The target was a ricin B lectin domain-containing protein from Boletus.

Target sequence: MVNFPNIPAQGVQFRLRARDSEYVIYSRTQNDPLVWHYNGPPYNDQIFTLIYGTGPRLNLYAIKSVPNGRVLYSRYTAEPNVGNIGGDGTYNDNWFQFIQDDNDPNSFRIYSLASDSVLYSRTTQDPQFGNYTGAKYNDQLWHFEIVSGQ

Starting antibody Fv: VH: QVQLVQSGAEVKKPGSSVKVSCKASGGSLSNSKISWVRQAPGQGLEWMGGIVSIFDVTNYAQKFQGRVTITADESTSTAYMELSSLRSEDTAVYYCARTKKYQPSYDSGTRIYKEIWGQGTTVTVSS VL: QSALTQPASVSASPGQSITISCTGTSSDLLDRNPVSWYQQHPGKAPKLLIFDDSKRPSGVSHRFSGSKSGNTASLTISGLQAEDEADYYCASLGPIPNLVFGTGTKVTVL

Predicted structure:
């Protein structure tokens, strides 16, 4: 099985936490890099909701920042390779698939069809966050962390 | 030197199915996307669907959803496309293509993009 | 029916430069979607010439260059040679997961 089975419902708010680094993704509108990972206090720019794809985008999702409404993107050669943009999934690089890991069924990779890449978070070597097209590694594994009071 | 070798030409009756194979010779399908593209006589290229081998993720063009099945067998380095409920308008040359996007490491500035195509398989649907 | 429109044909003499356009039928289709270009000789499979709007794969002549501005992508062939006579297609993502090919352009070398 490829798709992660426990996708948050529409309207559910969550953080994306890397399994191994325990850093969360943030998405903000000022101070580059606009999208990165963070190991500190909880802030609102770490909170996302999903836009569910329809029709040809079945099982694809846009990852929308709750406080600013921008969606994430992943690009292959264009920099920044991971960032955010306005709209509700206007562009094909806004759409992601959550792929269950073969060995850890509670974890998933955040895969972009547009760039053929997954997001990663690591703590030891620069760049510590980004997208990657290649072999599977454990620092590409993520969890949905549901925001309390949902 | 990877080459994609497709199965031979087929003549089919309306309502039947065809299964076209695409074998990677001199390499593998691992870490690749395999796409299937057809071309009717005198017409342009039309994408049918593809498979991302490392994740076993399949995607199909809406026009073919429900009639096309794309699979890959990494042990034999072979991808397959099966089209059912054939009609005369399915007469075309069917191509497979392997796209490999690759980075040697996370910190590499090099992003590789390679693509190779099979020779094509002619499928003729006639009564 | 293609979401990417190309001129049906272009012709020029050897040594000249030509430009083939590719325009999305919706106004922002190509704006952020990467564009590829393919060459296809009669009876042969397509060959990738350009990916990500302007990048050449290894082994593709520098005579082929790609560019994109807004919703229009362009392939330029400089120093036209007899072997450049072929069909040329742009391609980009339509609604994911659909890859869309343009209508195709026949290049004739006079």
């Amino acid at each position: 099985m490829v798709n992660f089975p426990n996708i948050p419902a529409q309207g559910v708010q969550f953080r994306l936490r890397a399994r191994d680094s325990e850093y969360v993704i943030y998405s903000r509108t000022q101070n580059d890099p606009l999208v990165w990972h963070y190991n500190g206090p909880p802030y609102n720019d770490q909170i996302f909701t999903l836009i569910y794809g329809t029709g040809p985008r079945l099982n694809l999702y846009a990852i929308k920042s709750v406080p600013n409404g921008r969606v994430l993107y992943s690009r292959y050669t264009a920099e920044p390779n991971v960032g955010n943009i306005g709209g509700d999934g206007t562009y094909n690089d806004n759409w992601f698939q959550f792929i269950q890991d073969d060995n850890d069924p509670n974890s998933f990779r955040i895969y972009s069809l547009a760039s053929d890449s997954v997001l990663y978070s690591r703590t030891t070597q620069d760049p510590q966050f980004g997208n990657y097209t290649g072999a599977k590694y454990n620092d590409q594994l993520w969890h949905f962390e549901i925001v309390s009071g949902q | 030197q990877v080459q994609l070798v497709q199965s031979g030409a087929e003549v089919k009756k309306p309502g039947s199915s065809v299964k076209v194979s695409c074998k990677a010779s001199g390499g593998s399908l691992s870490n690749s996307k395999i796409s299937w593209v057809r071309q009717a006589p005198g017409q342009g290229l039309e994408w049918m669907g593809g498979i991302v081998s490392i994740f076993d993720v399949t995607n199909y063009a809406q026009k073919f959803q429900g009639r096309v099945t794309i699979t890959a067998d990494e042990s034999t380095s072979t991808a397959y496309m099966e089209l059912s409920s054939l009609r005369s308008e399915d007469t075309a040359v069917y191509y497979c293509a392997r796209t490999k996007k690759y980075q040697p490491s996370y910190d590499s500035g090099t992003r590789i993009y390679k693509e190779i195509w099979g020779q094509g398989t002619t499928v003729t649907v006639s009564s | 029916q293609s979401a990417l429109t190309q001129p049906a044909s272009v012709s020029a003499s050897p040594g000249q430069s030509i430009t083939i356009s590719c325009t999305g039928t919706s106004s922002d289709l190509l704006d952020r979607n990467p564009v590829s270009w393919y060459q296809q000789h009669p009876g042969k499979a397509p060959k990738l010439l350009i990916f990500d709007d302007s990048k050449r794969p290894s082994g593709v002549s520098h005579r082929f260059s790609g560019s994109k501005s807004g919703n229009t992508a362009s392939l330029t062939i400089s120093g036209l040679q007899a072997e450049d006579e072929a069909d040329y297609y742009c391609a980009s993502l339509g609604p994911i997961p659909n890859l869309v090919f343009g209508t195709g352009t026949k290049v004739t070398v006079l």

All structures and outcomes described here were predicted by a computational model, and none was tested experimentally.

The first design carried H:F55Y, which on a first look seemed neutral for predicted binding. (H: and L: mark the antibody's heavy and light chains, target residues have no prefix, and each chain is numbered sequentially.) In CDR-H2, H:Phe55 lay against Ile99, Arg109, Tyr111, Val118 and Lys136. Tyrosine kept all these neighbours, but its hydroxyl made no new hydrogen bond. The starting antibody remained the baseline.

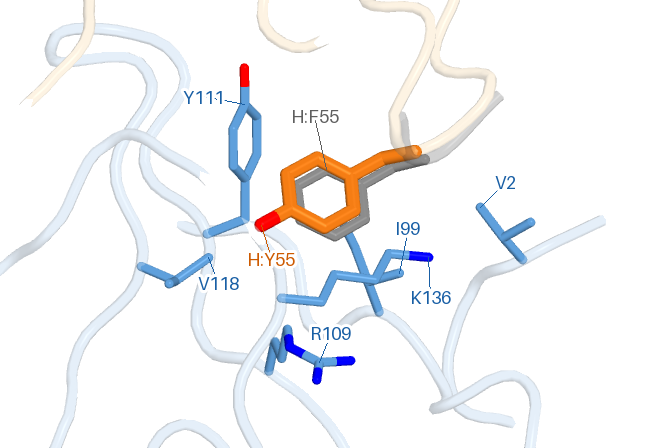
The H:F55Y swap, with the old side chain in gray, the new one in orange and target residues including Ile99, Arg109, Tyr111, Val118 and Lys136 in blue. The close-ups each come from a single predicted structure, whose polar contacts are dashed; a bond that most other predictions lack is treated as absent in the text.

Predicted affinity for the L:R32S variant stayed about the same. In CDR-L1, L:Arg32 had touched Ile85 and Tyr91 and formed a salt bridge with Asp93, but it also sat near the like-charged Arg75. Serine retained only the Tyr91 contact. Losing an attraction and a repulsion together may have left little net change, and the swap was not kept.

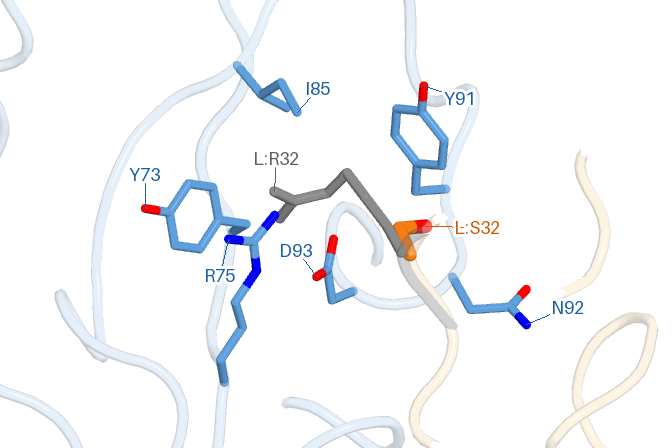
The L:R32S swap beside Arg75, Ile85, Tyr91 and Asp93.

With H:F55L, the modelled association with the target seemed to deteriorate. Leucine still reached Tyr111 and Lys136 but lost Ile99, Arg109 and Val118. Since tyrosine had been tolerated, this patch probably needed the breadth of an aromatic ring, which a smaller aliphatic side chain could not supply. The baseline was unchanged.

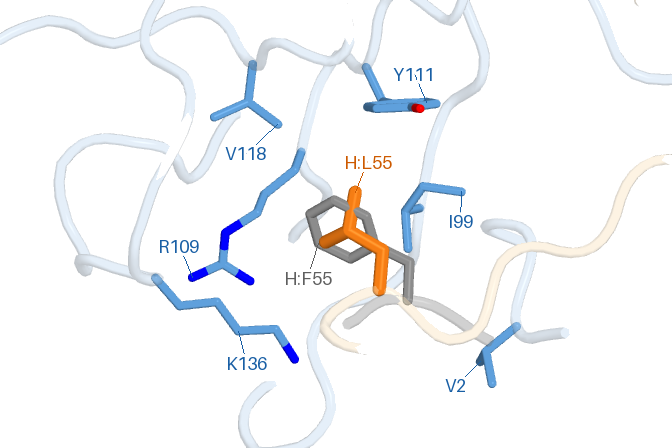
The H:F55L swap among Ile99, Arg109, Tyr111, Val118 and Lys136.

According to the model, combining H:I54Q, H:Y102I, H:I112W and L:R32G likely had little effect on binding. H:Gln54 exchanged the isoleucine's contacts with Lys136 for a hydrogen bond to the Thr133 backbone, and L:Gly32 gave up the Asp93 salt bridge. Both CDR-H3 positions kept their main-chain hydrogen bonds to Tyr76, which may explain why they accepted such different side chains. None of these swaps was carried forward.

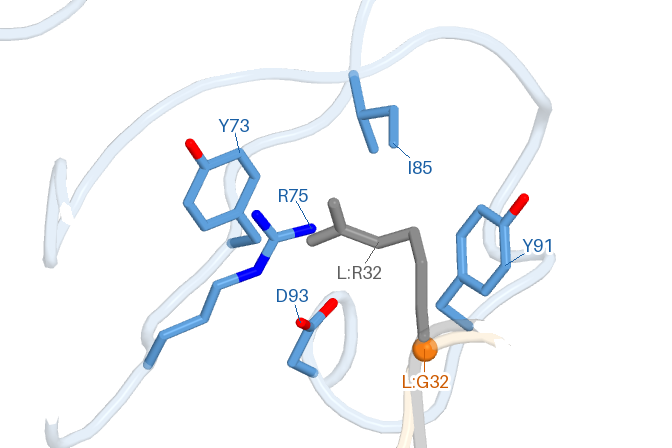
The L:R32G swap near Arg75, Ile85, Tyr91 and Asp93.

A first assessment of H:Q103F, L:D28R, L:D52K and L:I96T together suggested weaker predicted binding. H:Phe103 preserved its main-chain bonds to Tyr132 and Thr133 but lacked the glutamine amide that had bonded to the Thr133 backbone. L:Lys52 rested against Tyr76 without the aspartate's hydrogen bond to Thr77, and L:Thr96 met Pro56 in place of Arg57 and Leu60. L:Arg28 gained a hydrogen bond to Tyr91, apparently too little to compensate. No single swap could be blamed, and the set was dropped.

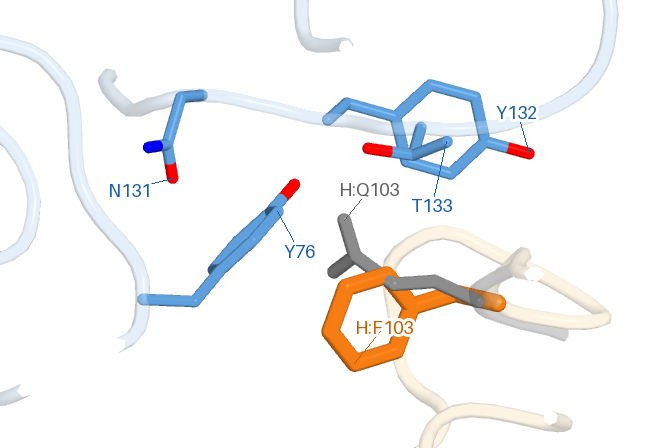
The H:Q103F swap with Tyr76, Asn131, Tyr132 and Thr133.

Computed affinity for the L:R32A variant was essentially unchanged. Like serine, alanine touched only Tyr91, shedding both the Asp93 salt bridge and the charge close to Arg75. This supported the inference that the arginine contributed little on balance, and the baseline stood.

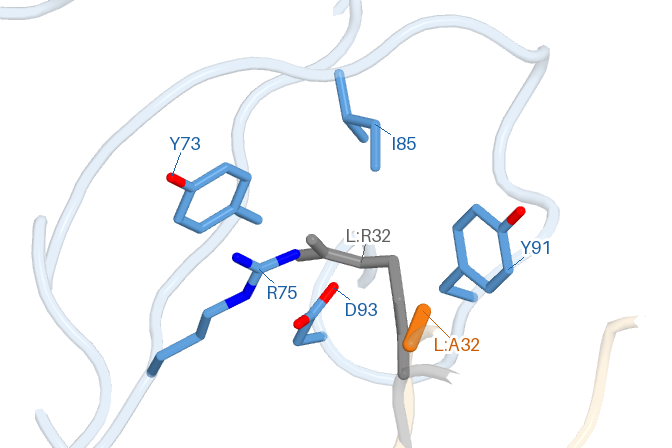
The L:R32A swap alongside Arg75, Ile85, Tyr91 and Asp93.

With H:R111F, the predicted association seemed to improve. In CDR-H3, H:Arg111 had hydrogen-bonded to Asn81, Asn131 and the Tyr76 backbone, whereas phenylalanine simply lay against Tyr76. Nearby, H:Gln103 gained a hydrogen bond to Tyr76, while H:Lys101 lost its Tyr76 contact and its salt bridge with Asp116. Aromatic contact with Tyr76 may have helped, although these losses left the gain poorly explained. This design became the baseline.

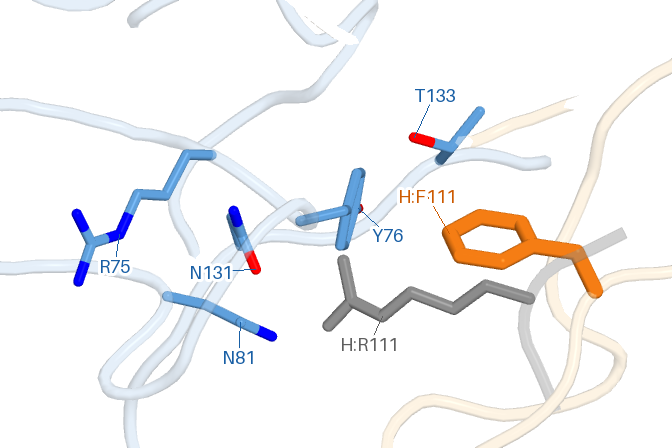
The H:R111F swap next to Tyr76, Asn81 and Asn131.

The model indicated that H:K101H likely diminished binding. H:Lys101 now only grazed Thr133, while histidine contacted Tyr76 and bonded to Thr133 through its main chain. However, the hydrogen bonds from H:Gln103 to Tyr76 and from L:Ile96 to Asn92 disappeared, so the cost may have arisen elsewhere in the interface. The baseline kept its lysine.

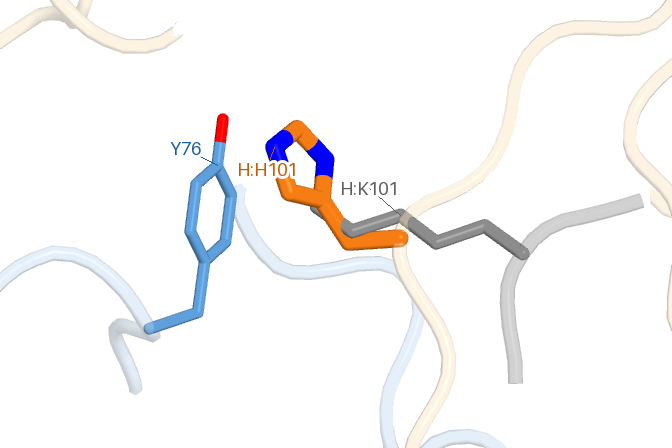
The H:K101H swap beside Tyr76.

On a first look, H:D56F, H:S105T, H:Y106R and L:R32Y together seemed to hurt predicted binding severely. In CDR-H3, H:Tyr106 had nestled among Tyr120, Arg122, Tyr132 and Tyr137, hydrogen-bonding to Asp139 and Gln140. Arginine formed a salt bridge with Asp139, but lost Tyr120 and Gln140 and brought positive charge close to Arg122. L:Tyr32 touched only Tyr91, and neither H:Phe56 nor H:Thr105 made a lasting contact. Disruption of the H:Tyr106 site was a plausible cause, though it was not isolated, and the design was set aside.

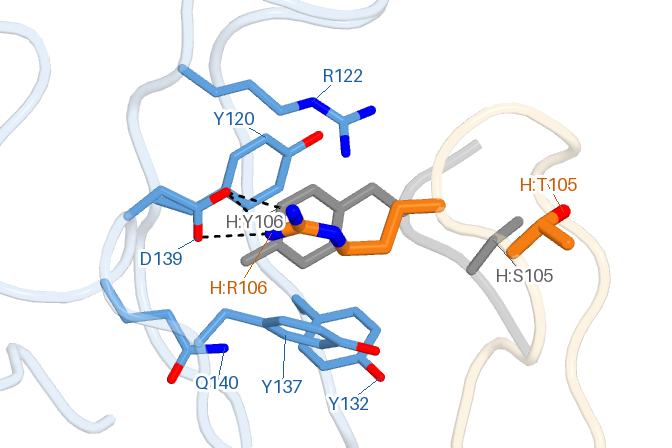
The H:Y106R and H:S105T swaps with Tyr120, Arg122, Tyr132, Tyr137, Asp139 and Gln140.

Predicted affinity for the variant pairing H:F55Y with H:V57I went up. H:Tyr55 again reproduced the phenylalanine's contacts. H:Val57 had reached only Gln97, whereas the longer isoleucine also met Ile99 and Tyr111, extending nonpolar coverage of the patch under CDR-H2. Because H:F55Y alone had been neutral, H:V57I seemed the likelier contributor, although it was never tried separately. Both swaps entered the baseline.

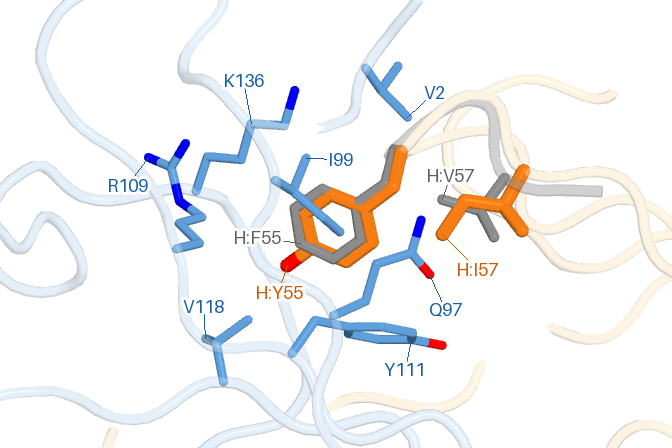
The H:F55Y and H:V57I swaps against Gln97, Ile99, Arg109, Tyr111, Val118 and Lys136.

With H:I54A, H:D107E, H:F111L and L:L93F, the modelled association seemed to deteriorate sharply. H:Ala54 kept the main-chain bond to Lys136 but lost the isoleucine's packing against Ala135 and Lys136. H:Leu111 still met Tyr76, L:Phe93 still met Ala114, and H:Glu107 added a salt bridge with Arg122 and a hydrogen bond to Gln125. Reduced nonpolar contact may have mattered, but the contacts did not account for so large a decline. The baseline was retained.

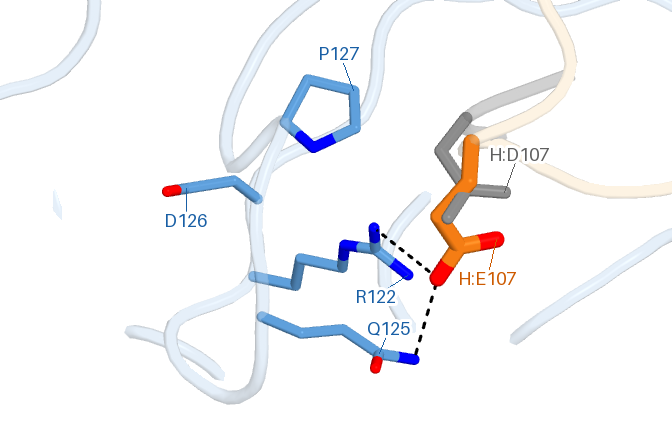
The H:D107E swap near Arg122, Gln125, Asp126 and Pro127.

By the model's account, H:F111Y with L:R32I likely diminished binding greatly. H:Tyr111 lay against Tyr76 as phenylalanine had, while L:Ile32 kept Tyr91 but lost Tyr73 and the Asp93 salt bridge. Small residues had earlier given up that bridge without penalty, so its loss was an unconvincing explanation. The added hydroxyl or the branched isoleucine may have fitted poorly, but the contacts did not show this. Neither swap was kept.

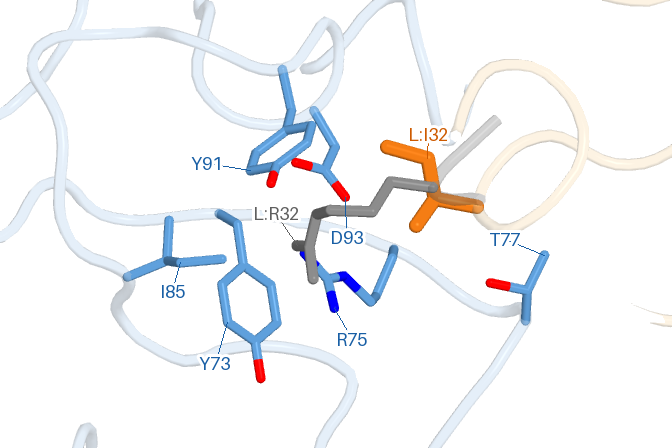
The L:R32I swap among Tyr73, Arg75, Tyr91 and Asp93.

A first assessment of H:K101H, H:G109R, H:F111R and L:I96V together pointed to stronger predicted binding. H:Arg109 formed a salt bridge with Glu79, where glycine had made no stable contact. H:His101 touched Tyr76 and Thr133 and hydrogen-bonded to Asp116, while the restored H:Arg111 stayed against Tyr76 and bonded to Thr133. In CDR-L3, L:Val96 met Pro56 in place of Leu60, Asn92 and Leu113, and elsewhere L:Pro34 and L:Asp52 gained contacts with Tyr76. In single swaps, H:His101 and H:Arg111 had each been the less favored residue, so their value probably depended on their neighbours, or the other swaps outweighed them. The whole set was adopted as the baseline.

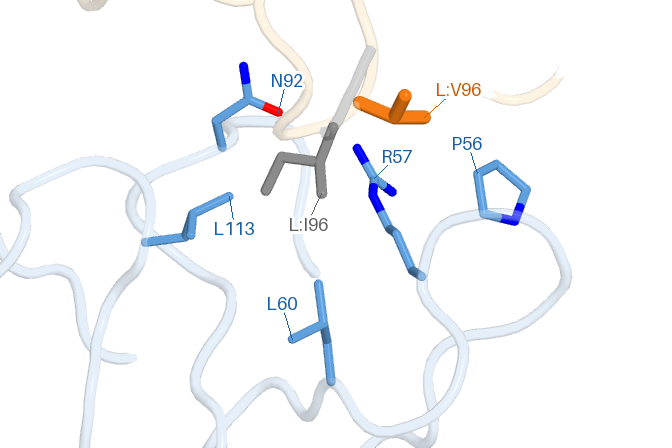
The L:I96V swap with Pro56, Arg57, Leu60, Asn92 and Leu113.

Computed affinity for the variant carrying H:I54F, H:Q103D, H:R111E and L:P95I fell steeply. H:Phe54 shifted from Ala135 and Lys136 to Thr133 and Gly134. H:Asp103 bonded to Tyr132 and Tyr137 but lost the glutamine's bonds to Thr133, H:Glu111 lost steady contact with the target, and L:Ile95 traded a main-chain bond to Arg57 for contact with Pro56. H:His101 and H:Tyr106 also lost their hydrogen bonds to Asp116 and Gln140, respectively, suggesting a wider loosening of CDR-H3. The baseline did not change.

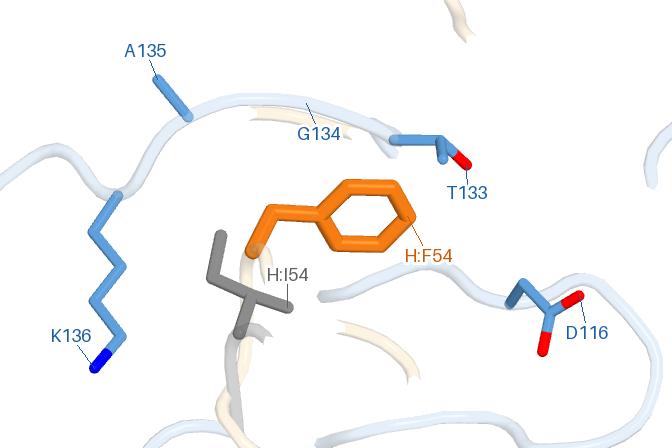
The H:I54F swap beside Thr133, Gly134, Ala135 and Lys136.

With H:D56G and L:P97L, the predicted association seemed to hold. H:Asp56 had only brushed the target's N-terminus, and glycine did likewise. L:Leu97 kept the proline's contact with Leu113 and exchanged Leu60 for Asn92 and Ala114, adding a main-chain bond to Asn92. The trade appeared roughly even, and the swaps were not retained.

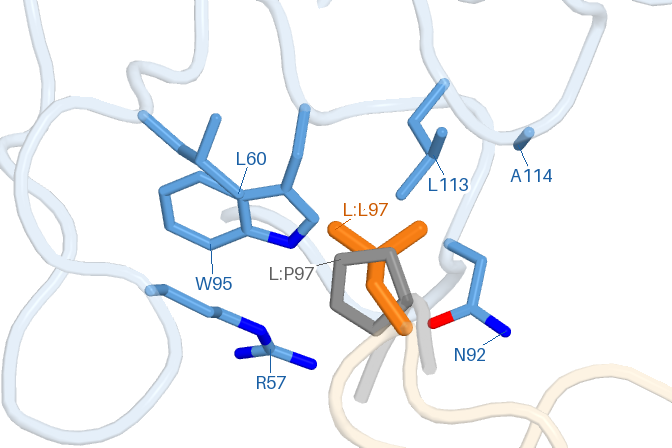
The L:P97L swap near Leu60, Asn92, Leu113 and Ala114.

The best design overall therefore differed from the start by H:F55Y, H:V57I, H:K101H, H:G109R and L:I96V. It was predicted to bind far better than the starting antibody, and its interface was modelled with confidence.

Final antibody Fv: VH: QVQLVQSGAEVKKPGSSVKVSCKASGGSLSNSKISWVRQAPGQGLEWMGGIVSIYDITNYAQKFQGRVTITADESTSTAYMELSSLRSEDTAVYYCARTKHYQPSYDSRTRIYKEIWGQGTTVTVSS VL: QSALTQPASVSASPGQSITISCTGTSSDLLDRNPVSWYQQHPGKAPKLLIFDDSKRPSGVSHRFSGSKSGNTASLTISGLQAEDEADYYCASLGPVPNLVFGTGTKVTVL

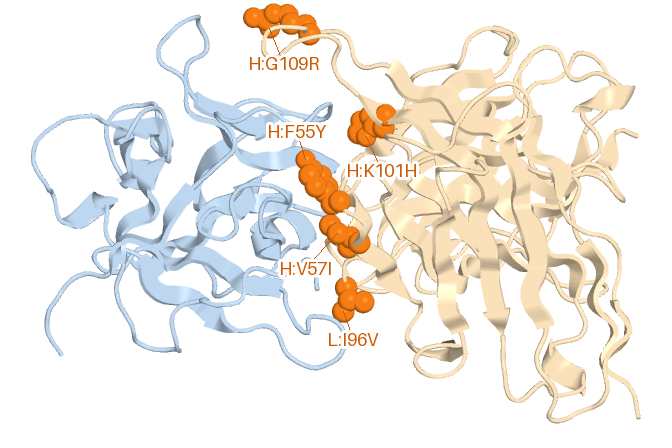
The whole final complex, with the target in pale blue, the binder in pale orange and the side chains that differ from the start as orange spheres.

Taken together, the predictions favored an interface carried mainly by CDR-H2 and CDR-H3. In CDR-H2, they favored an aromatic ring at H:55 and isoleucine at H:57 over the patch around Ile99 and Tyr111, with H:Ile54 against Lys136. In CDR-H3, the best design retained H:Gln103 along Tyr132 and Thr133, and H:Tyr106, whose ring and hydroxyl suited the aromatic and polar site around Tyr137 and Asp139. H:His101 near Asp116, H:Arg109 opposite Glu79 and H:Arg111 against Tyr76 were favored as a set with L:Val96, although phenylalanine had served better at H:111 in the starting background. The light chain supplied hydrogen bonds around Asn92 and tolerated small residues at L:32. The clearest change to avoid was replacing the ring at H:55 with leucine. Arginine at H:106, phenylalanine or aspartate at H:103, alanine or phenylalanine at H:54, leucine, tyrosine or glutamate at H:111, and tyrosine or isoleucine at L:32 also appeared in designs with weaker predicted binding, but always alongside other swaps, so their individual costs remained uncertain.